Reshaping a minibinder against a bacterial acetyltransferase

Our target is a bacterial GCN5-related N-acetyltransferase: MLIRLETDNDEAAIRAVEYAAFRNHPQHAPGAEPTEHLIVDALRASGRLSLSLVAEDGGAVVGHVALSPALLGNAPEDAPEVAMKDGNQGWYLLGPVGVTPERQGRGIGSALIREALEVMRDRGARGVVLVGEPGYYARFGFSARPGLTMDGVPGRYVLGLSLDDGEVRGRITADPAFFVTAEA

Our starting binder has 93 residues: MEEEEKEAFRKAYDRVMEEFEEEIKEEIEEAYEEGMDREELKKLAKKIKKILKVALRMLFSDPNEEGDKERFEALEEIKEAFIELFKKEVKKR

The two are predicted to dock like this:
């Protein structure tokens, strides 16, 4: 299994993996289109798909992870000494993460997340944040952090990981891409 | 089996959203009776519901196949937190 950056030829495969991974997800009405692939498309179209990795096995894309800039209010005042190439503060939001249904439960999602964190560390990112189940994400070093919040979300689900040994705090605002809806 | 588990979670998700709507409707009616603008209250409720849906999407958009107990608990906890957010926003007005 190979984990690599997306290329221009991967867009259809990424869309298919994210669609299949979240098809019939309980947050969608029966027969409704999932939206996770649309989130990735919107991030790419707006220039805010900061990292897009695929898991490839036997020539097929079987998994995908997206990272985008995190909008943190009241983040630590320290500016990075080296500006990120995408122009943001060095904070990233992880998600969506999709694995084809037939390959789920085999550690592919975990491998994608670990590689994404290493790539972002090598790029000098300050940290990664997400909304997720603390038990699952603890294996990667994520935890709830004092002062890391998202309005309305109980703090134990608002998780962060420092990549530069700095403080992880601030008020997360979701990227507009996360509000996309499927059309009927 | 796996399809049965997905259907059970869908029903719980739908019920949680219905309970959210019912609770918010009661809060709107109480605030309206206290003299607040019903259309402003409906706009606030719509905004908060939209954020709730994004939070749930984020929480469940990963390869985690955790047990039903944790997922059902998260649904309830987040529902209650967003009801409280609405009440708090109403008090600001």
């Amino acid at each position: 299994m190979l984990i690599r950056l997306e290329t221009d030829n991967d867009e259809a495969a990424i869309r298919a993996v994210e669609y299949a991974a979240f098809r019939n997800h309980p947050q969608h009405a029966p027969g409704a289109e999932p939206t996770e692939h649309l989130i990735v498309d919107a991030l790419r179209a707006s220039g805010r798909l900061s990292l897009s990795l695929v898991a490839e096995d036997g020539g097929a894309v079987v998994g995908h992870v997206a990272l985008s800039p995190a909008l943190l209010g009241n983040a630590p005042e320290d500016a990075p000494e080296v500006a990120m190439k995408d122009g943001n503060q060095g904070w990233y939001l992880l998600g969506p993460v999709g694995v084809t249904p037939e390959r789920q439960g085999r550690g592919i999602g975990s491998a994608l997340i670990r590689e994404a964190l290493e790539v972002m560390r090598d790029r000098g990112a300050r940290g990664v944040v997400l909304v997720g189940e603390p038990g699952y994400y603890a294996r990667f070093g994520f935890s709830a952090r004092p002062g890391l919040t998202m309005d309305g979300v109980p703090g134990r689900y608002v998780l962060g990981l420092s990549l530069d040994d700095g403080e992880v705090r601030g008020r997360i605002t979701a990227d507009p891409a996360f509000f996309v809806t499927a059309e009927a | 089996m796996e399809e049965e588990e997905k259907e059970a979670f869908r029903k719980a998700y739908d019920r949680v959203m219905e309970e959210f709507e019912e609770e918010i409707k009661e809060e709107i009616e109480e605030a309206y009776e206290e003299g607040m603008d019903r259309e402003e209250l409906k706009k606030l409720a719509k905004k908060i519901k939209k954020i709730l849906k994004v939070a749930l999407r984020m929480l469940f958009s990963d390869p985690n196949e955790e047990g039903d107990k944790e997922r059902f608990e998260a649904l309830e906890e987040i529902k209650e937190a967003f009801i409280e957010l609405f009440k708090k926003e109403v008090k600001k007005r």

Now the site. The binder's first helix rests against the target loop around P26. Its second helix and the following loop reach the target's strands, near L93, V97 and V131. Its third helix lies along target residues G152 to Y157.

All structures and binding effects here are computed, and would need experiments to confirm them. Each step is compared with the reference, the best design so far. Mutations are always in the binder.

Step 1. After R to Y at position 10, D to E at 62 and E to R at 77, the binder shows a large predicted loss in affinity. It has no reliable placement on the target, so we reason from the reference. There, binder R10 hydrogen-bonds to the backbone of target H28, D62 bonds to target Y137, and E77 forms a salt bridge with target R156. Putting two arginines together could cause repulsion, but we cannot separate the three mutations.

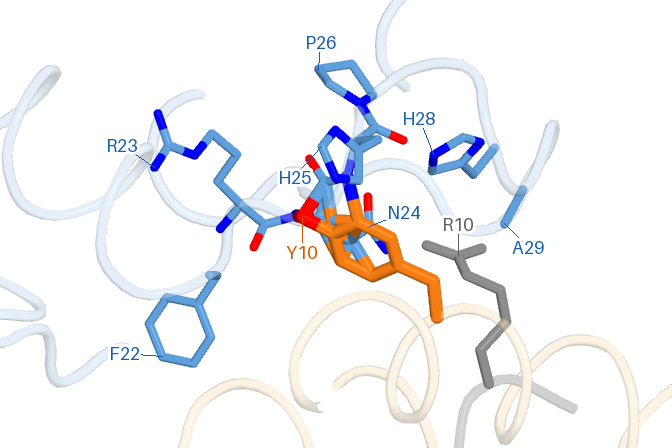
R to Y at position 10 near target H25, P26 and H28, with the old side chain gray, the new one orange and target residues blue. Throughout, dashed lines are the polar contacts of just the one model drawn; only those that persist from model to model count as bonds in the text.

Step 2. We examine A to L at position 81, and the result is a large predicted loss in binding. The alanine, in the third helix, sits against target P154, and the variant cannot be placed with confidence. Perhaps a branched, greasy side chain fits poorly in these surroundings.

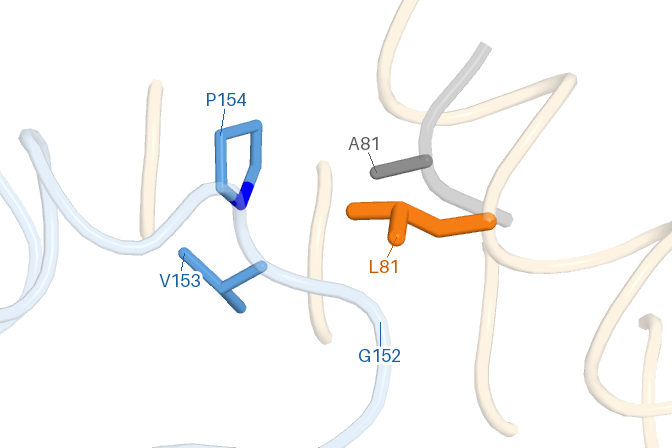
A to L at position 81, beside target G152, V153 and P154.

Step 3. Following M to Q at position 58, predicted affinity turns out far lower. The methionine reaches from the second helix into a hydrophobic pocket of target L93, V131, M150, A174 and F178. Glutamine is similar in length, but no dependable complex emerges. Its amide would probably give up water there and find little to bond with.

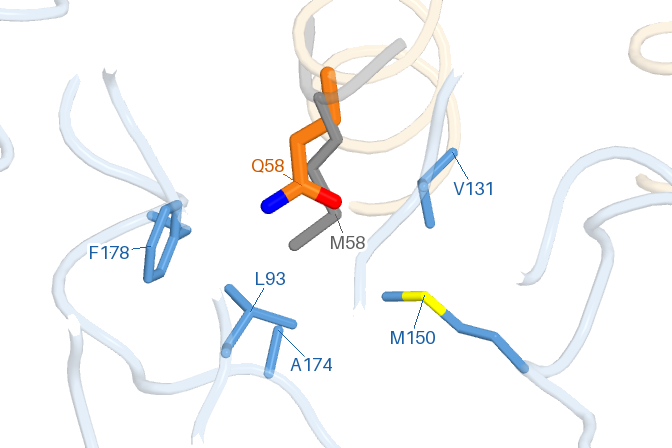
M to Q at position 58, among target L93, V131, M150 and F178.

Step 4. If you make F to K at position 60, predicted binding drops sharply, and the bound arrangement becomes uncertain. This second-helix phenylalanine holds target H25 only through its backbone, which lysine also has, so the contacts don't explain the loss. The ring may help support the end of the helix.

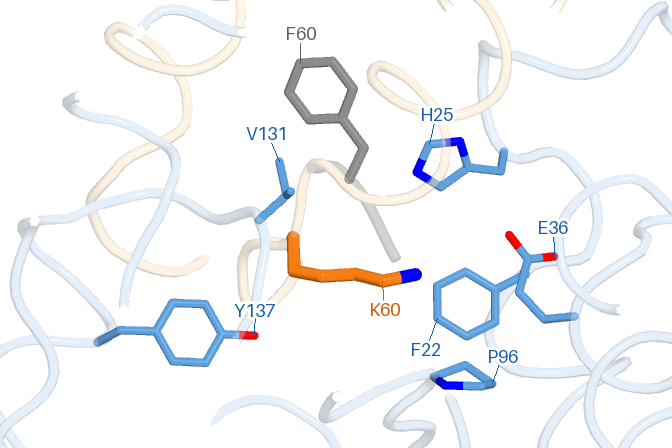
F to K at position 60, overlaid on the reference complex near target F22, H25 and E36.

Step 5. Changing R to I at position 71 and F to L at 82 is predicted to be very harmful to binding. Both sit in the third helix. R71 has no lasting contact with the target, while F82 leans on target G152 and V153. With no trustworthy model of the variant, we cannot tell whether the trouble lies at the interface or within the binder.

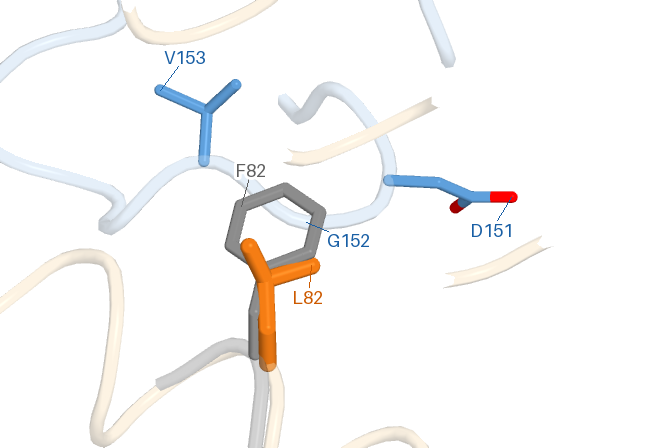
F to L at position 82, beside target D151, G152 and V153.

Step 6. After M to I at position 58 and L to Y at 59, predicted affinity stands below the reference. Isoleucine keeps most of the pocket contacts. Tyrosine keeps the leucine's contacts with target V131, G132 and Y157, and adds hydrogen bonds to E133 and the V131 backbone. Elsewhere, binder F60 loses its bond to target H25. Branched isoleucine may fill the pocket less well, or the tyrosine hydroxyl may be awkward to accommodate.

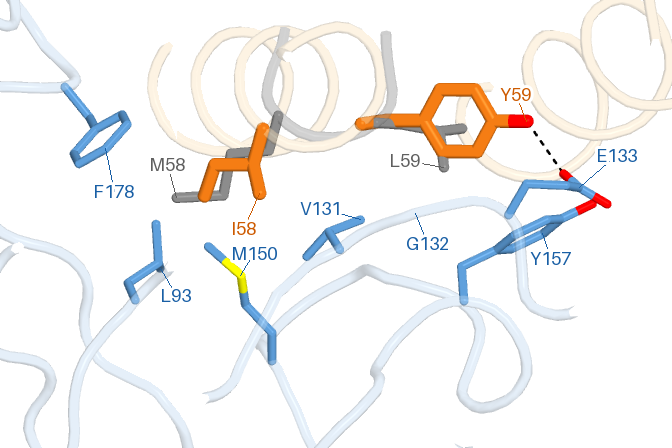
M to I at position 58 and L to Y at 59, with target L93, V131, E133 and Y157.

Step 7. With L to F at position 59, the binder shows a large predicted gain in affinity. Phenylalanine keeps target V131, G132 and Y157 and extends to E133, which binder E70 now touches too. A broad, flat ring probably covers this surface better than leucine. That suggests the problem in step 6 was the isoleucine or the hydroxyl, rather than the ring. We carry F59 forward in a new reference.

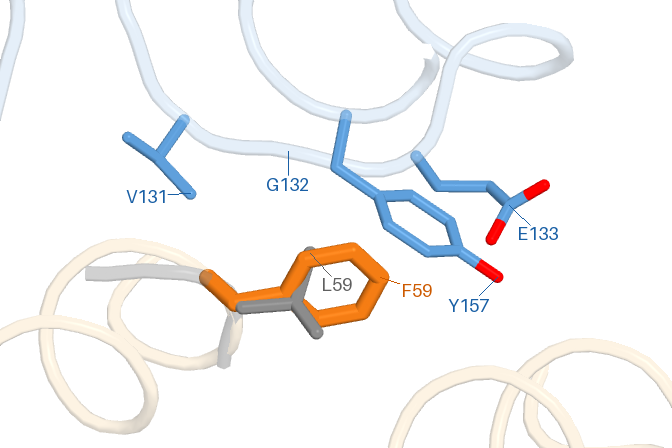
L to F at position 59, against target V131, G132, E133 and Y157.

Step 8. Next we examine A to R at position 74 with L to G at 85, and predicted binding is far weaker, with no clear placement. In the reference, A74 lies against target Y157 and L85 just grazes target G152. Arginine could crowd the tyrosine, and glycine could loosen the third helix. Either might be responsible.

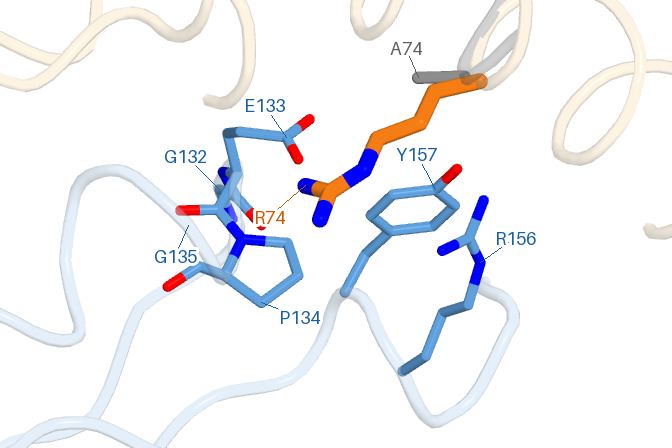
A to R at position 74, overlaid on the reference complex near target E133, R156 and Y157.

Step 9. Following S to G at position 61, predicted affinity turns out much lower. At the tip of the second helix, the serine hydrogen-bonds to target Q27 and E36 and pairs its backbone with target V97. Glycine keeps only faint contact with target F22 and V97. Even the backbone bond goes, suggesting that the small hydroxyl helps seat the whole turn.

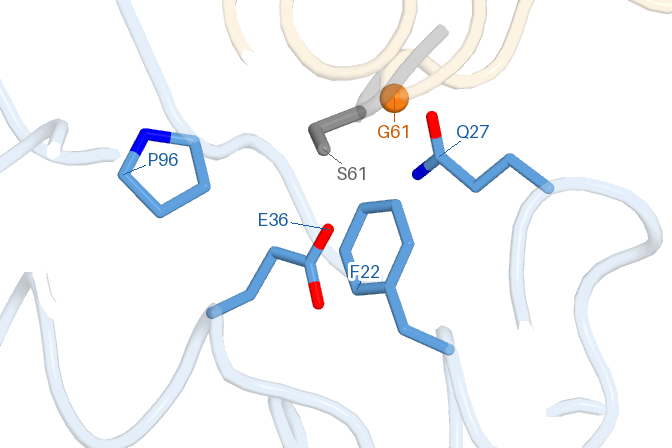
S to G at position 61, with target F22, Q27, E36 and P96.

Step 10. If you make D to E at position 62, N to E at 64 and F to L at 82, predicted binding falls steeply. In the reference loop, D62 bonds to target Y137 and N64 rests against target Y136, while F82 meets target G152 and V153. The variant has no convincing bound structure. Longer acidic side chains may suit this loop poorly, but leucine 82 is also a suspect, as in step 5.

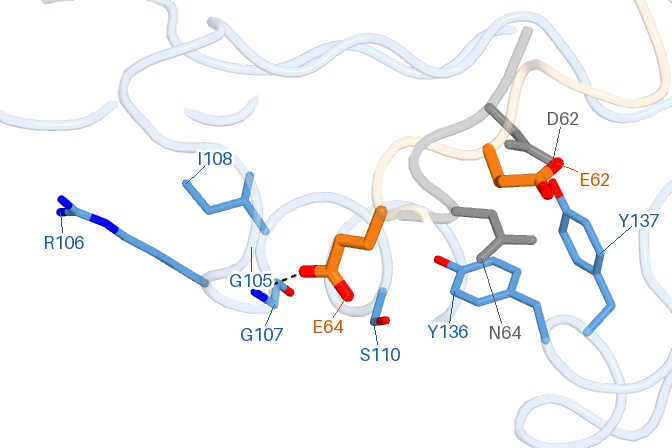
D to E at position 62 and N to E at 64, near target G107, Y136 and Y137.

Step 11. Changing E to R at position 73 and E to F at 77 is predicted to hurt binding badly, leaving the binder's position unresolved. E73 only brushes target R156 and Y157, but E77 makes a salt bridge with the first and a hydrogen bond with the second. Phenylalanine can make neither. Removing two acids and adding a positive charge near the target's arginine plausibly spoils this patch.

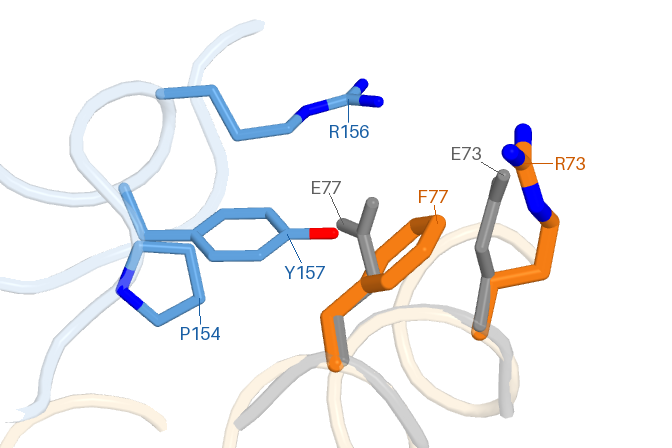
E to R at position 73 and E to F at 77, facing target P154, R156 and Y157.

Step 12. After R to K at position 57, A to E at 81 and F to S at 82, predicted affinity stands above the reference. Lysine preserves the arginine's hydrogen bonds to target T35 and the backbone of F178 and V180. Glutamate spreads beyond target P154 to G152 and V153, which residue 82 now leaves. Binder E65 also gains bonds to target G109 and S110. So position 81 can take a longer side chain, perhaps because its neighbor shrinks. No single mutation earns the credit, and all three enter the reference.

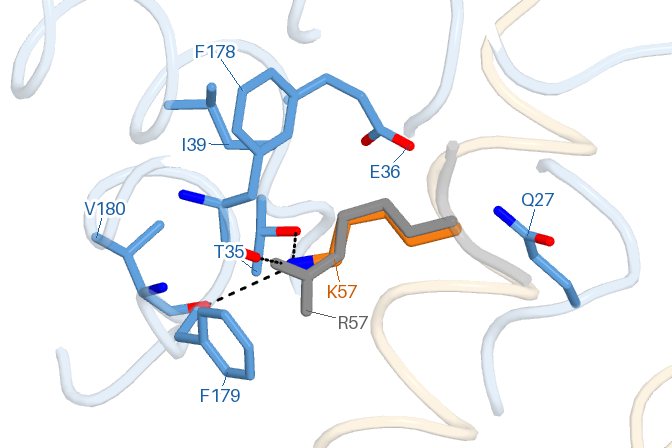
R to K at position 57, with target T35, I39, F178 and V180.

Step 13. With F to A at position 59, E to L at 65 and I to A at 78, the binder shows a large predicted loss in affinity and no reliable docking. We have removed the ring against target V131 and Y157, the acid bonding to target G109 and S110, and the bulk against target P154. Step 7 makes the ring a likely contributor, though all three could matter.

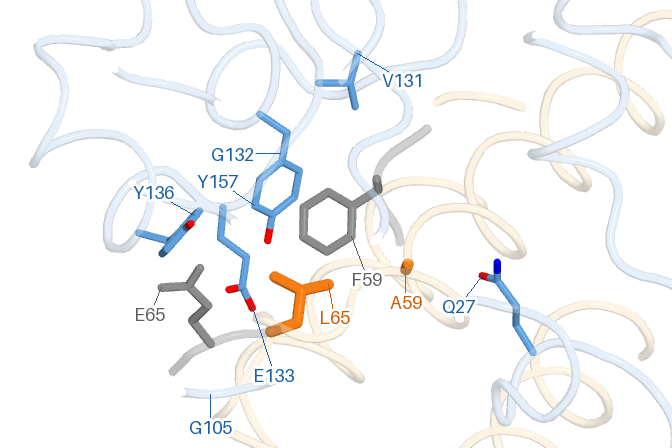
F to A at position 59 and E to L at 65, overlaid on the reference complex near target G105, V131, Y136 and Y157.

Step 14. We examine D to N at position 62 with E to D at 77, and the result is a predicted gain in binding. By now D62 has only glancing contacts. Asparagine hydrogen-bonds to the backbone of target L94 and V131, while its own backbone bonds to target Y137. Its amide can donate hydrogen bonds, as a charged aspartate cannot, which may suit these strands. The shorter D77 keeps the bond to target Y157 but gives up the R156 salt bridge. Their effects are not separated, and both join the reference.

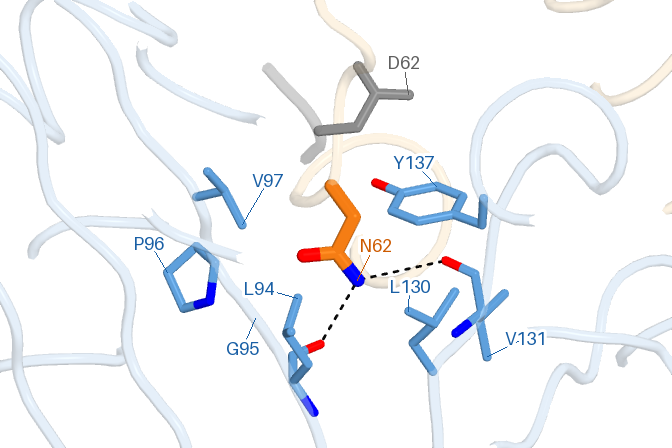
D to N at position 62, among target L94, V97, V131 and Y137.

Step 15. Following L to I at position 85, predicted affinity turns out essentially unchanged. Both side chains touch target D151 from the third helix, and a few contacts come and go elsewhere. This edge of the interface seems indifferent to the branching. The reference keeps its leucine.

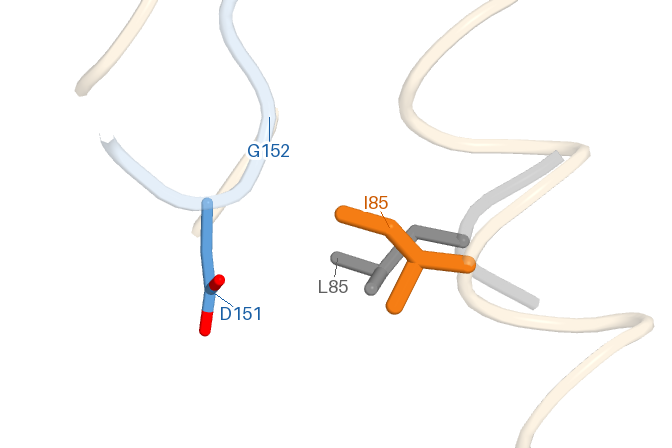
L to I at position 85, beside target D151 and G152.

Step 16. If you make A to D at position 74, predicted binding goes down sharply. Aspartate keeps the contact with target Y157 and even adds a hydrogen bond to it, while binder R10, K57 and F60 lose contacts elsewhere. The local contacts don't explain the loss. Partly burying a charge close to binder D77 may cost more than the bond returns.

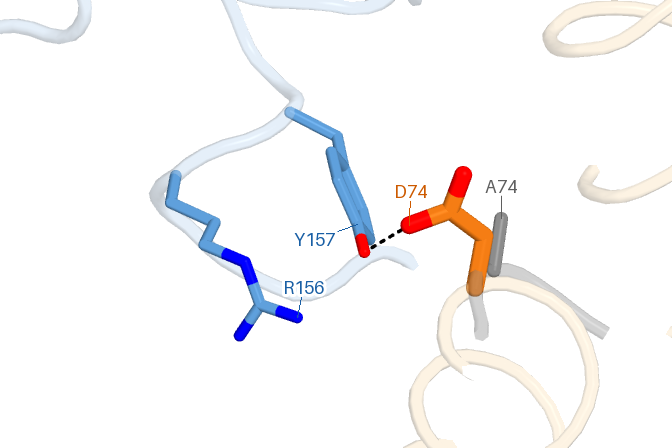
A to D at position 74, beside target R156 and Y157.

Our best design is therefore the reference from step 14. It carries K57, F59, N62, D77, E81 and S82, and is predicted to bind far better than the start, with a confidently modelled interface.

Here is its sequence: MEEEEKEAFRKAYDRVMEEFEEEIKEEIEEAYEEGMDREELKKLAKKIKKILKVALKMFFSNPNEEGDKERFEALEDIKEESIELFKKEVKKR

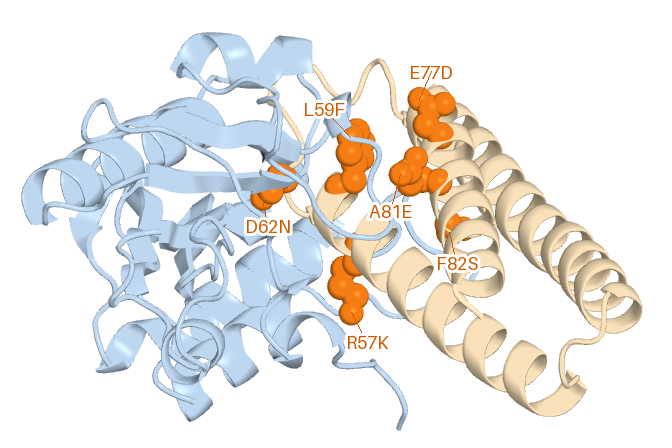
The whole final complex, with the target pale blue, the binder pale orange and side chains that differ from the start as orange spheres.

So what does this target want? At the center, the predictions favor flexible, hydrophobic M58 in the pocket of target L93, V131, M150 and F178, and aromatic F59 across target V131 to E133 and Y157. They favor keeping F60, and the hydroxyl of S61 beside target E36.

Around that core, they favor polar groups that reach the target's backbone: K57 at F178 and V180, N62 at L94 and V131, and E65 at G107 and G109. On the third helix, they favor small A74 and acidic D77 against target Y157, with E81 along target G152 to P154. Among these, K57, N62, D77 and E81 arrive only in combinations, and E65 is never changed alone, so their individual value is less certain.

The predictions argue against glutamine at 58, lysine at 60, glycine at 61, charge at 74, and leucine at 81 beside F82. Above all, they favor side chains that suit their surroundings, since an extra hydrogen bond can still come with weaker predicted binding.